# Changing a minibinder against an archaeal DUF86 protein

The target is a DUF86 domain-containing protein from a Thermoprotei archaeon, possibly a single domain of it.

Target sequence: MLKIFKDIQDALDELKAITRFSESDFLSNRTLRFSARFSVIQIVEAASDLGIAILEKDFSETAESYREVFTKLALKGVIKSETAEELEKMSSLRNMIIHRYWGVDDRKIYQRGRRICV

Starting design, a 91-residue minibinder: MPDEEIEAKEEFLALIEEDLAAIERGSDPPSAKIELVQMALRHIGRILRRLDEAGADGRRARRLRRRLREARRRARRLLRKARREERRARQ

The predicted pose of the binder on its target:
């Protein structure tokens, strides 16, 4: 449980640090792009794993789908509706990264990273 | 562990496998390759730990563990190669 919190915080810190580079520098640097992609995936995966554990432990529920976790957490009052909405957007971005949609736009990853509300 | 969670881990591993292939083919500096491969190793380890914590033991989970171990071996080989390349560059 404590390790999951650290994984999320580390990924958020990493994504924030990456967005301090200019967009041009980010787009031209494979290490920064890979790090940003992994950070997005880690945030979504870790937040989902944590949410599943909370639903099971504190509410005696199982999540029927991995992607429903954030909606249920908001309905239970564990997170704000706004936070759930942001996590849903990151989930969509994670799916784009994973499925390699043509024209995966690292610019969108950069822009989302700059807009993260911690 | 729900099937959807296993599927998500399979998808993440597929990305890691593709990224390792890109690192192997690429001309990144040795220090960059080391950093990228270490990042891949951390995520492989996290997925394996999550499977263990969840007690995932079905046929799909066993296949995923095997793929993760194979990816880890590949990453370790790439890391050793990148470290040798870095030593040569400093001579």
């Amino acid at each position: 449980m404590l390790k999951i919190f650290k994984d999320i915080q580390d990924a958020l810190d990493e994504l924030k640090a990456i967005t301090r580079f200019s967009e041009s520098d980010f787009l031209s640097n494979r290490t920064l792009r890979f790090s940003a992609r992994f950070s997005v995936i880690q945030i979504v995966e870790a937040a989902s794993d944590l949410g599943i554990a909370i639903l099971e432990k504190d509410f005696s529920e199982t999540a029927e789908s991995y992607r429903e976790v954030f909606t249920k957490l908001a309905l239970k009052g564990v997170i704000k509706s706004e936070t759930a909405e942001e996590l849903e957007k990151m989930s969509s971005l994670r799916n784009m990264i994973i499925h390699r949609y043509w024209g995966v736009d690292d610019r969108k990853i950069y822009q989302r990273g700059r807009r993260i509300c911690v | 562990m729900p099937d959807e969670e296993i599927e998500a881990k399979e998808e993440f591993l597929a990305l890691i496998e593709e990224d390792l292939a890109a690192i192997e083919r690429g001309s990144d500096p040795p220090s960059a390759k080391i950093e990228l491969v270490q990042m891949a190793l951390r995520h492989i380890g996290r997925i394996l730990r999550r499977l263990d914590e969840a007690g995932a033991d079905g046929r799909r989970a066993r296949r995923l563990r095997r793929r993760l171990r194979e990816a880890r071996r590949r990453a370790r080989r790439l890391l050793r190669k990148a470290r040798r390349e870095e030593r040569r560059a400093r001579q």

The structures and binding outcomes are all computed predictions, not measurements.

The binder lays two helices against a largely helical surface. Helix 1 runs from the target's Ser65 and Tyr66, past Arg94 and Ile98, to Phe38 and Phe34. Helix 2 also covers these phenylalanines and reaches the target's Asp7 and Asp49. Each trial changes the running best, initially the starting design.

## 1. His43 to Ala

The binder's His43, in helix 2, rests against the target's Phe38 and Gln42. The Ala43 variant is predicted to bind worse and has no reliable pose. Removing the ring probably leaves a gap over these residues. His43 stays.

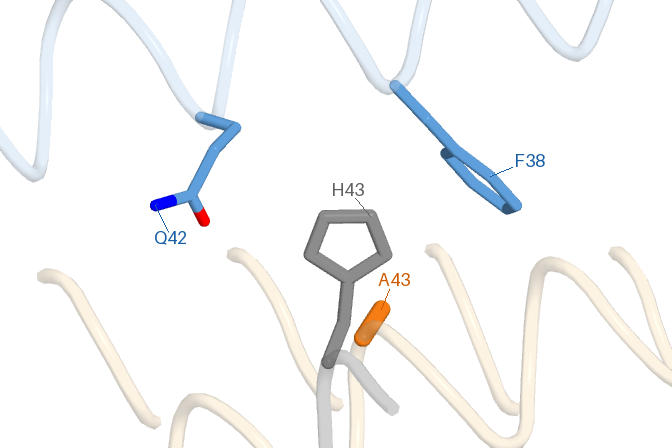
His43 to Ala near Phe38 and Gln42, with the old side chain gray, the new one orange and target residues blue. The close-ups each come from a single predicted structure, whose polar contacts are dashed; only those that persist from model to model count as bonds in the text.

## 2. Ile16 to Glu

Ile16, in binder helix 1, also contacts the target's Phe38. The Glu16 variant's predicted binding falls far below the running best, and its placement is uncertain. A carboxylate is probably costly to bury against an aromatic ring. Ile16 stays.

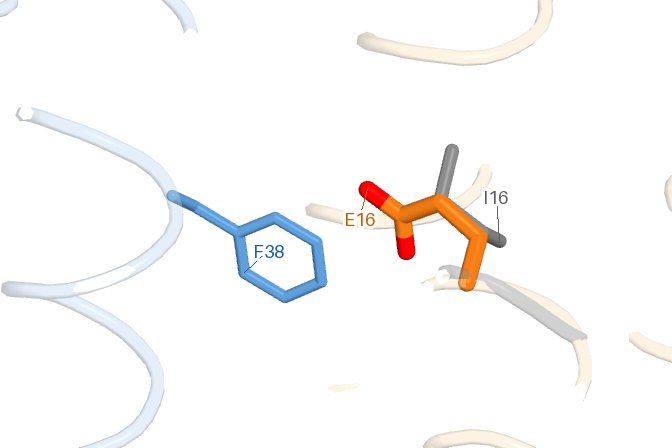
Ile16 to Glu beside target Phe38, with the variant laid onto the earlier pose.

## 3. Asp19 to Asn

Asp19, further along helix 1, lies against the target's Phe34. Modelled in complex, the Asn19 variant is seemingly a stronger binder. Asn19 touches both Phe34 and Phe38, and the binder's Leu15 also reaches Phe38. A neutral amide likely suits this nonpolar patch better than a charge. The change is kept.

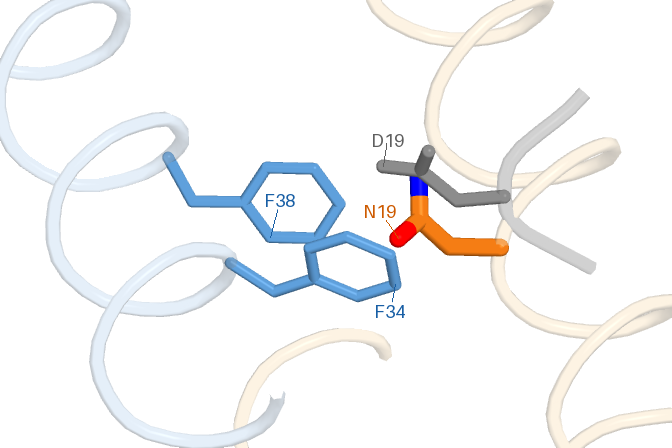
Asp19 to Asn beside target Phe34 and Phe38.

## 4. Ala32 to Glu

Ala32, in helix 2, only grazes the target's Thr31. With Glu introduced, predicted binding is weakened. Glu32 brushes the target's Arg30 and Thr31 without forming a salt bridge, while the binder's Arg42 and Arg46 lose their bridges to the target's Glu14 and Asp7. Helix 2 may shift slightly. Ala32 stays.

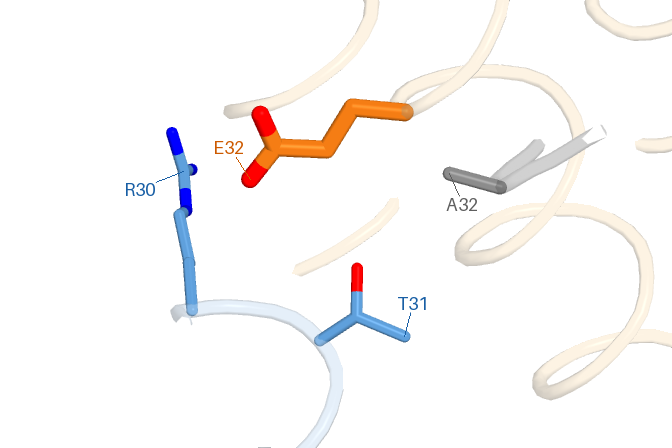
Ala32 to Glu near target Arg30 and Thr31.

## 5. Glu11 to Met

Glu11, in helix 1, forms a salt bridge with the target's Arg94 and leans on Ile98. The short version for Met11: likely much worse binding. No dependable pose emerges, perhaps because methionine leaves Arg94 without a good polar partner. Glu11 stays.

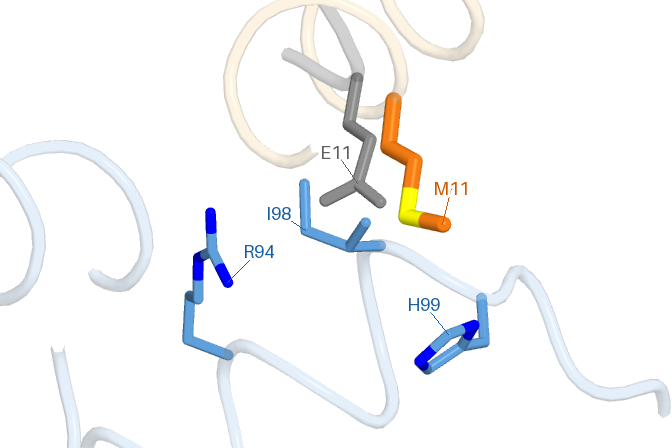
Glu11 to Met near target Arg94, Ile98 and His99.

## 6. Glu4 to Phe

Glu4, at the start of helix 1, touches the target's Ser65. For the Phe4 variant, predicted binding is far better. The ring lies along the target's Ala63, Glu64 and Ser65 loop and reaches Tyr66 and Val69, probably burying surface that glutamate left open. The binder's Glu5 also gains hydrogen bonds to the target's Ser48 and Asp49 backbone. Phe4 is kept.

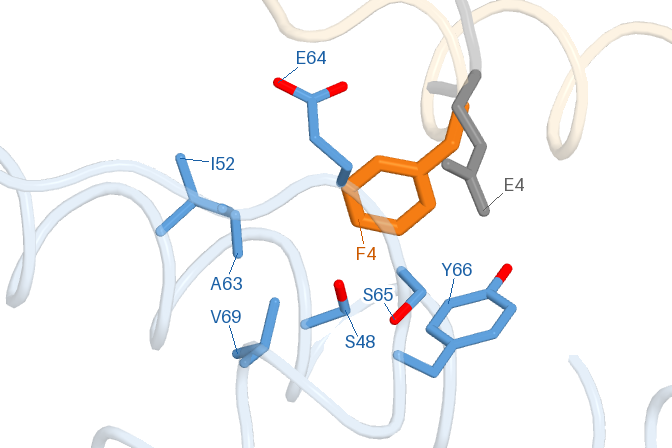
Glu4 to Phe among target Ala63, Glu64, Ser65, Tyr66 and Val69.

## 7. Ala8 to Asn

Ala8, in helix 1, makes a backbone hydrogen bond to the target's Arg94. The Asn8 variant's predicted binding parallels the running best. Asn8 keeps that bond, contacts Arg94 and hydrogen-bonds to the target's Tyr66. These gains may only repay the cost of taking an amide out of water. Ala8 stays.

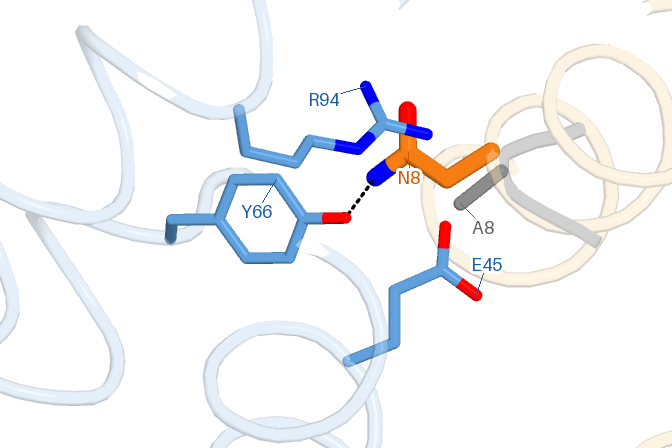
Ala8 to Asn near target Glu45, Tyr66 and Arg94.

## 8. Arg50 to Phe

Arg50, in helix 2, now forms salt bridges with the target's Asp7 and Asp49, hydrogen-bonds to Gln42 and touches Ile4 and Ala46. In the model, the Phe50 variant seems no different as a binder. Phe50 contacts only Asp49, while the binder's Lys9 regains a bridge to the target's Glu45. The contacts do not readily explain this tolerance. Arg50 stays.

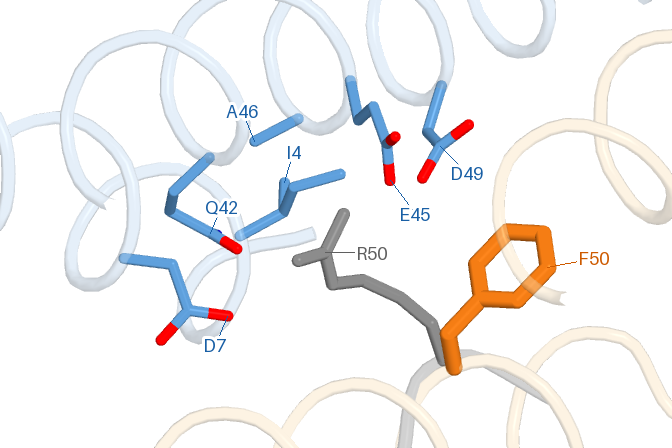
Arg50 to Phe near target Asp7, Gln42 and Asp49.

## 9. Phe4 to Glu, Phe12 to Leu and Arg50 to Ser

The binder's Phe4 covers the target's Ala63 to Tyr66 and Val69, Phe12 sits on Phe38 and Ile41, and Arg50 bridges Asp7 and Asp49. With all three changes, predicted binding is greatly weakened and the pose becomes uncertain. Undoing Phe4 plausibly contributes, given trial 6, but the effects cannot be separated. None is kept.

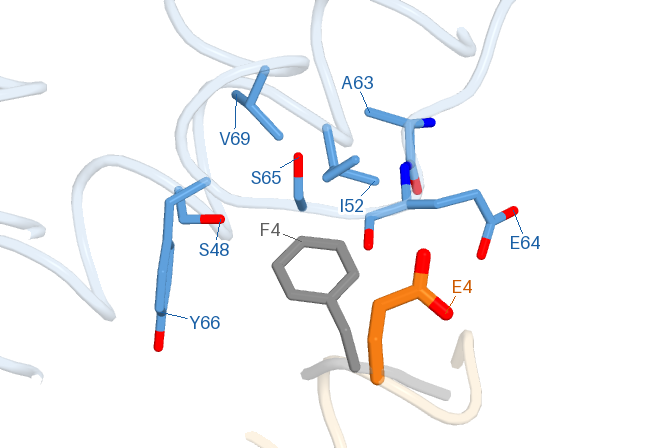
Phe4 to Glu near target Ser65, Tyr66 and Val69, with the variant laid onto the earlier pose.

## 10. Ala8 to Val

Ala8 again starts with its backbone bond to the target's Arg94. The short version for Val8: likely worse binding. Valine keeps the bond and contacts the target's Tyr66 and Arg94, but the binder's Glu5 loses its hold on Ser48 and Asp49. Unlike asparagine, valine branches next to the backbone, which may displace the helix. Ala8 stays.

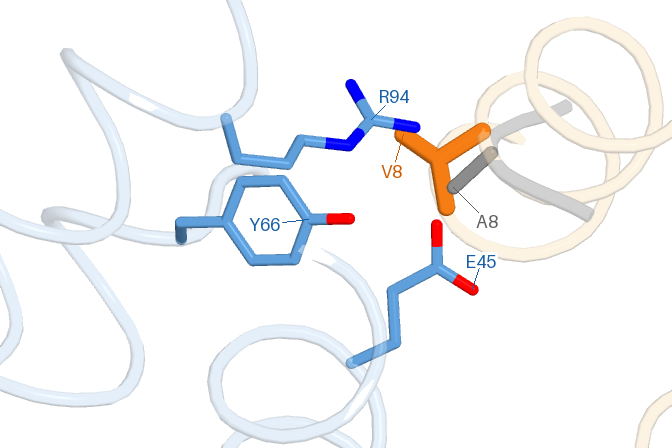
Ala8 to Val near target Glu45, Tyr66 and Arg94.

## 11. Glu5 to Gln

Glu5, in helix 1, hydrogen-bonds to the target's Ser48 and Asp49 backbone, but sits near Asp49's negative charge. The Gln5 variant is predicted to bind better. Gln5 bonds to Ser48, through both backbone and side chain, and to Asp49, and touches the target's Ile52. The amide likely replaces repulsion with hydrogen-bond donation. Gln5 is kept.

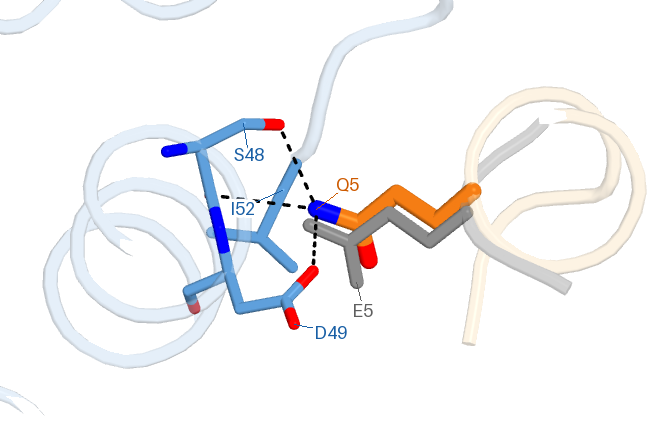
Glu5 to Gln beside target Ser48, Asp49 and Ile52.

## 12. Arg42 to Glu, Arg46 to Ala and Arg49 to Tyr

In helix 2, Arg42 skims the target's Glu14, while Arg46 and Arg49 bridge Asp7, with Arg49 close to the like-charged Lys3. The variant's predicted binding matches the running best. Glu42 and Ala46 make little or no contact. Tyr49 lies on the target's Lys3 and Ile4 and hydrogen-bonds to the Met1 backbone, and the binder's Arg50 trades Asp7 for Glu45. New contacts may offset the lost bridges. None is kept.

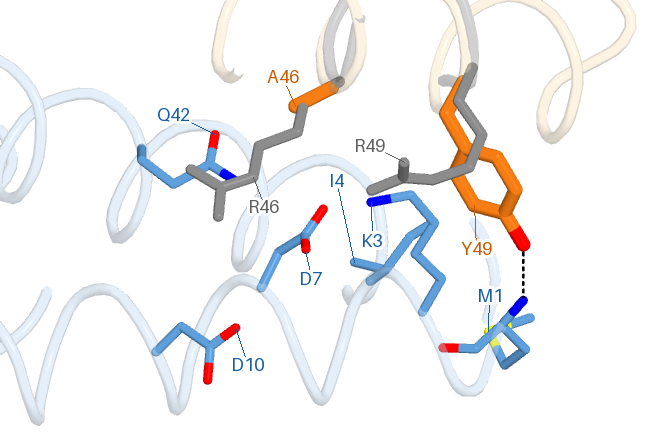
Arg49 to Tyr and Arg46 to Ala near target Met1, Lys3, Ile4 and Asp7.

## 13. Glu11 to Gln

The binder's Glu11 still pairs with the target's Arg94 and touches Ile98. Modelled in complex, the Gln11 variant seems to bind equally well. It hydrogen-bonds to Arg94 and keeps the Ile98 contact. Together with Met11, this suggests that a polar partner matters more than charge here. Glu11 stays.

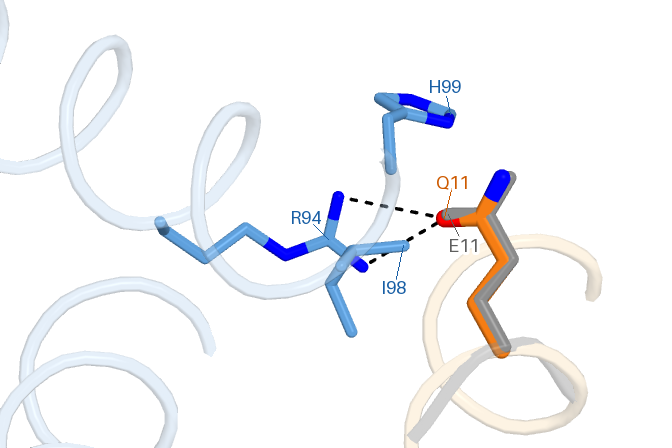
Glu11 to Gln near target Arg94, Ile98 and His99.

## 14. Gln5 to Glu, Phe12 to Gln and Met39 to Gln

The binder's Gln5 bonds to the target's Ser48 and Asp49. Phe12 covers Phe38, Ile41 and Glu45, and Met39, in helix 2, covers Phe34, Ser35 and Phe38. With these changes, predicted binding is greatly weakened. Glu5 again faces Asp49's charge, Gln12 retains only Ile41, and Gln39 only Ser35. Repulsion and an uncovered Phe38 could both contribute. None is kept.

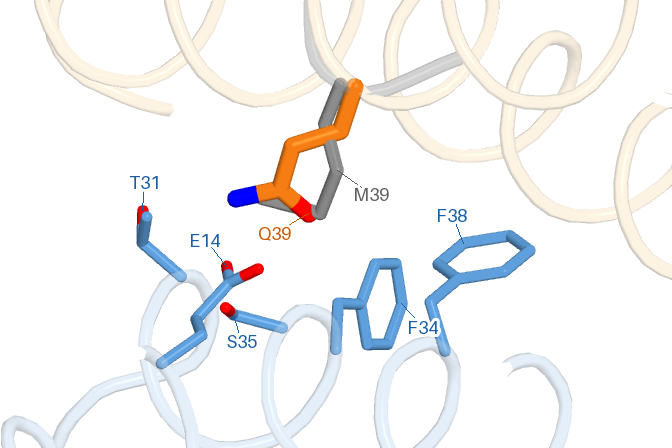
Met39 to Gln near target Phe34, Ser35 and Phe38.

## 15. Ala32 to Val

The binder's Ala32 remains in marginal contact with the target's Thr31. The short version for Val32: likely no change in binding. Valine also just grazes Thr31, so this edge position seems to accept a small neutral group more readily than glutamate. Ala32 stays.

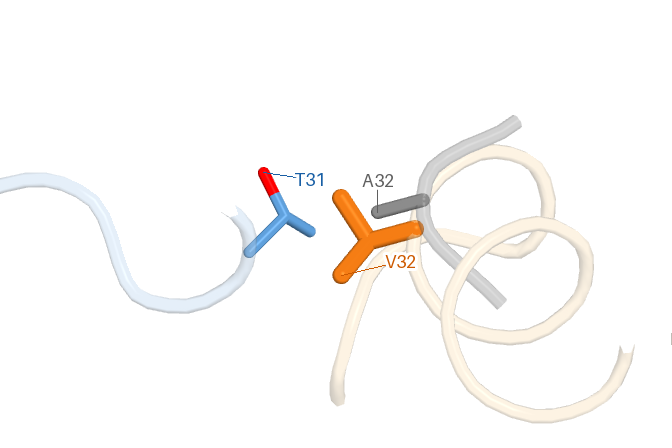
Ala32 to Val near target Thr31.

## 16. Glu53 to Asp

Glu53, in helix 2, hardly reaches the target's Lys3. The Asp53 variant is predicted to bind no differently. The shorter side chain has no lasting target contact, but there was probably little to lose. Glu53 stays.

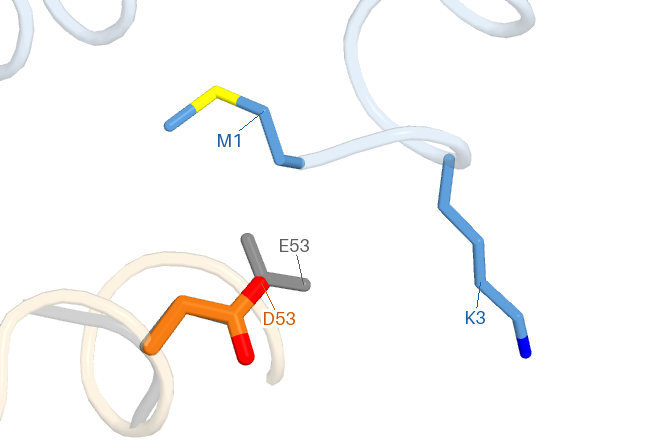
Glu53 to Asp near target Met1 and Lys3.

## 17. Leu36 to Met, Met39 to Gln and Ala40 to Leu

In helix 2, Leu36 touches the target's Thr31 and Phe34, Met39 covers Phe34, Ser35 and Phe38, and Ala40 makes no consistent contact. The variant's predicted binding outperforms the running best. Met36 holds Phe34, Gln39 touches Phe34 and hydrogen-bonds to Ser35, and Leu40 reaches both phenylalanines. Leu40 may supply the Phe38 cover that Gln39 gives up, though no change is tested alone. All three are kept.

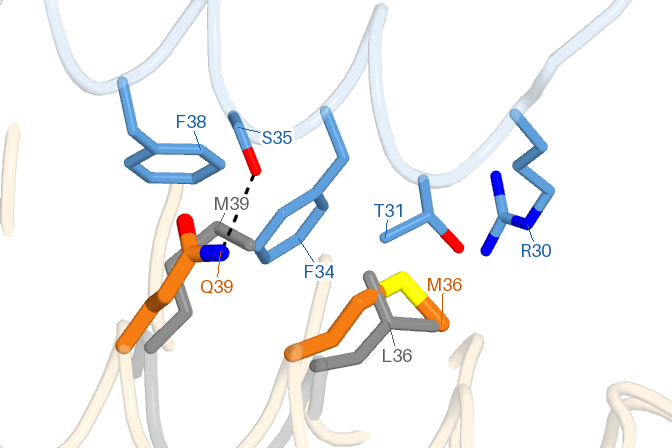
Met39 to Gln and Leu36 to Met near target Thr31, Phe34, Ser35 and Phe38.

## The best design and what the target wants

The best design carries Phe4, Gln5, Asn19, Met36, Gln39 and Leu40. It has a confidently modelled interface and is predicted to bind far better than the start.

Final sequence: MPDFQIEAKEEFLALIEENLAAIERGSDPPSAKIEMVQQLLRHIGRILRRLDEAGADGRRARRLRRRLREARRRARRLLRKARREERRARQ

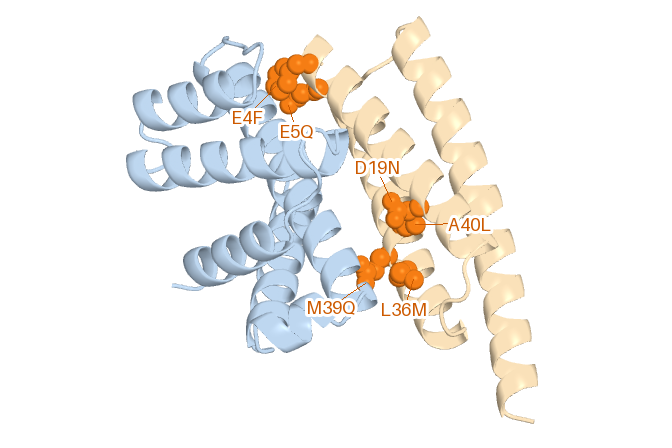
The final complex, with the target pale blue, the binder pale orange and side chains that differ from the start as orange spheres.

The predictions favor close, uncharged cover for the target's Phe34 and Phe38. The binder's Phe12, Leu15, Asn19, Met36, Leu40 and His43 provide it, although Phe12, Met36 and Leu40 were only tested in combinations, and Leu15 not at all. The largest predicted gain comes from an aromatic ring at binder position 4, against the target's loop near Tyr66 and Val69.

Polar sites call for matched partners: a neutral amide at binder position 5 for the target's Ser48 and Asp49, and Glu or Gln at position 11 for Arg94. Binder position 8 accepts Ala or Asn, and the arginines facing the target's Asp7 appear replaceable.

The predictions argue against acids at binder positions 4, 5, 16, 19 and 32, valine at 8, methionine at 11, and trimming His43 to alanine.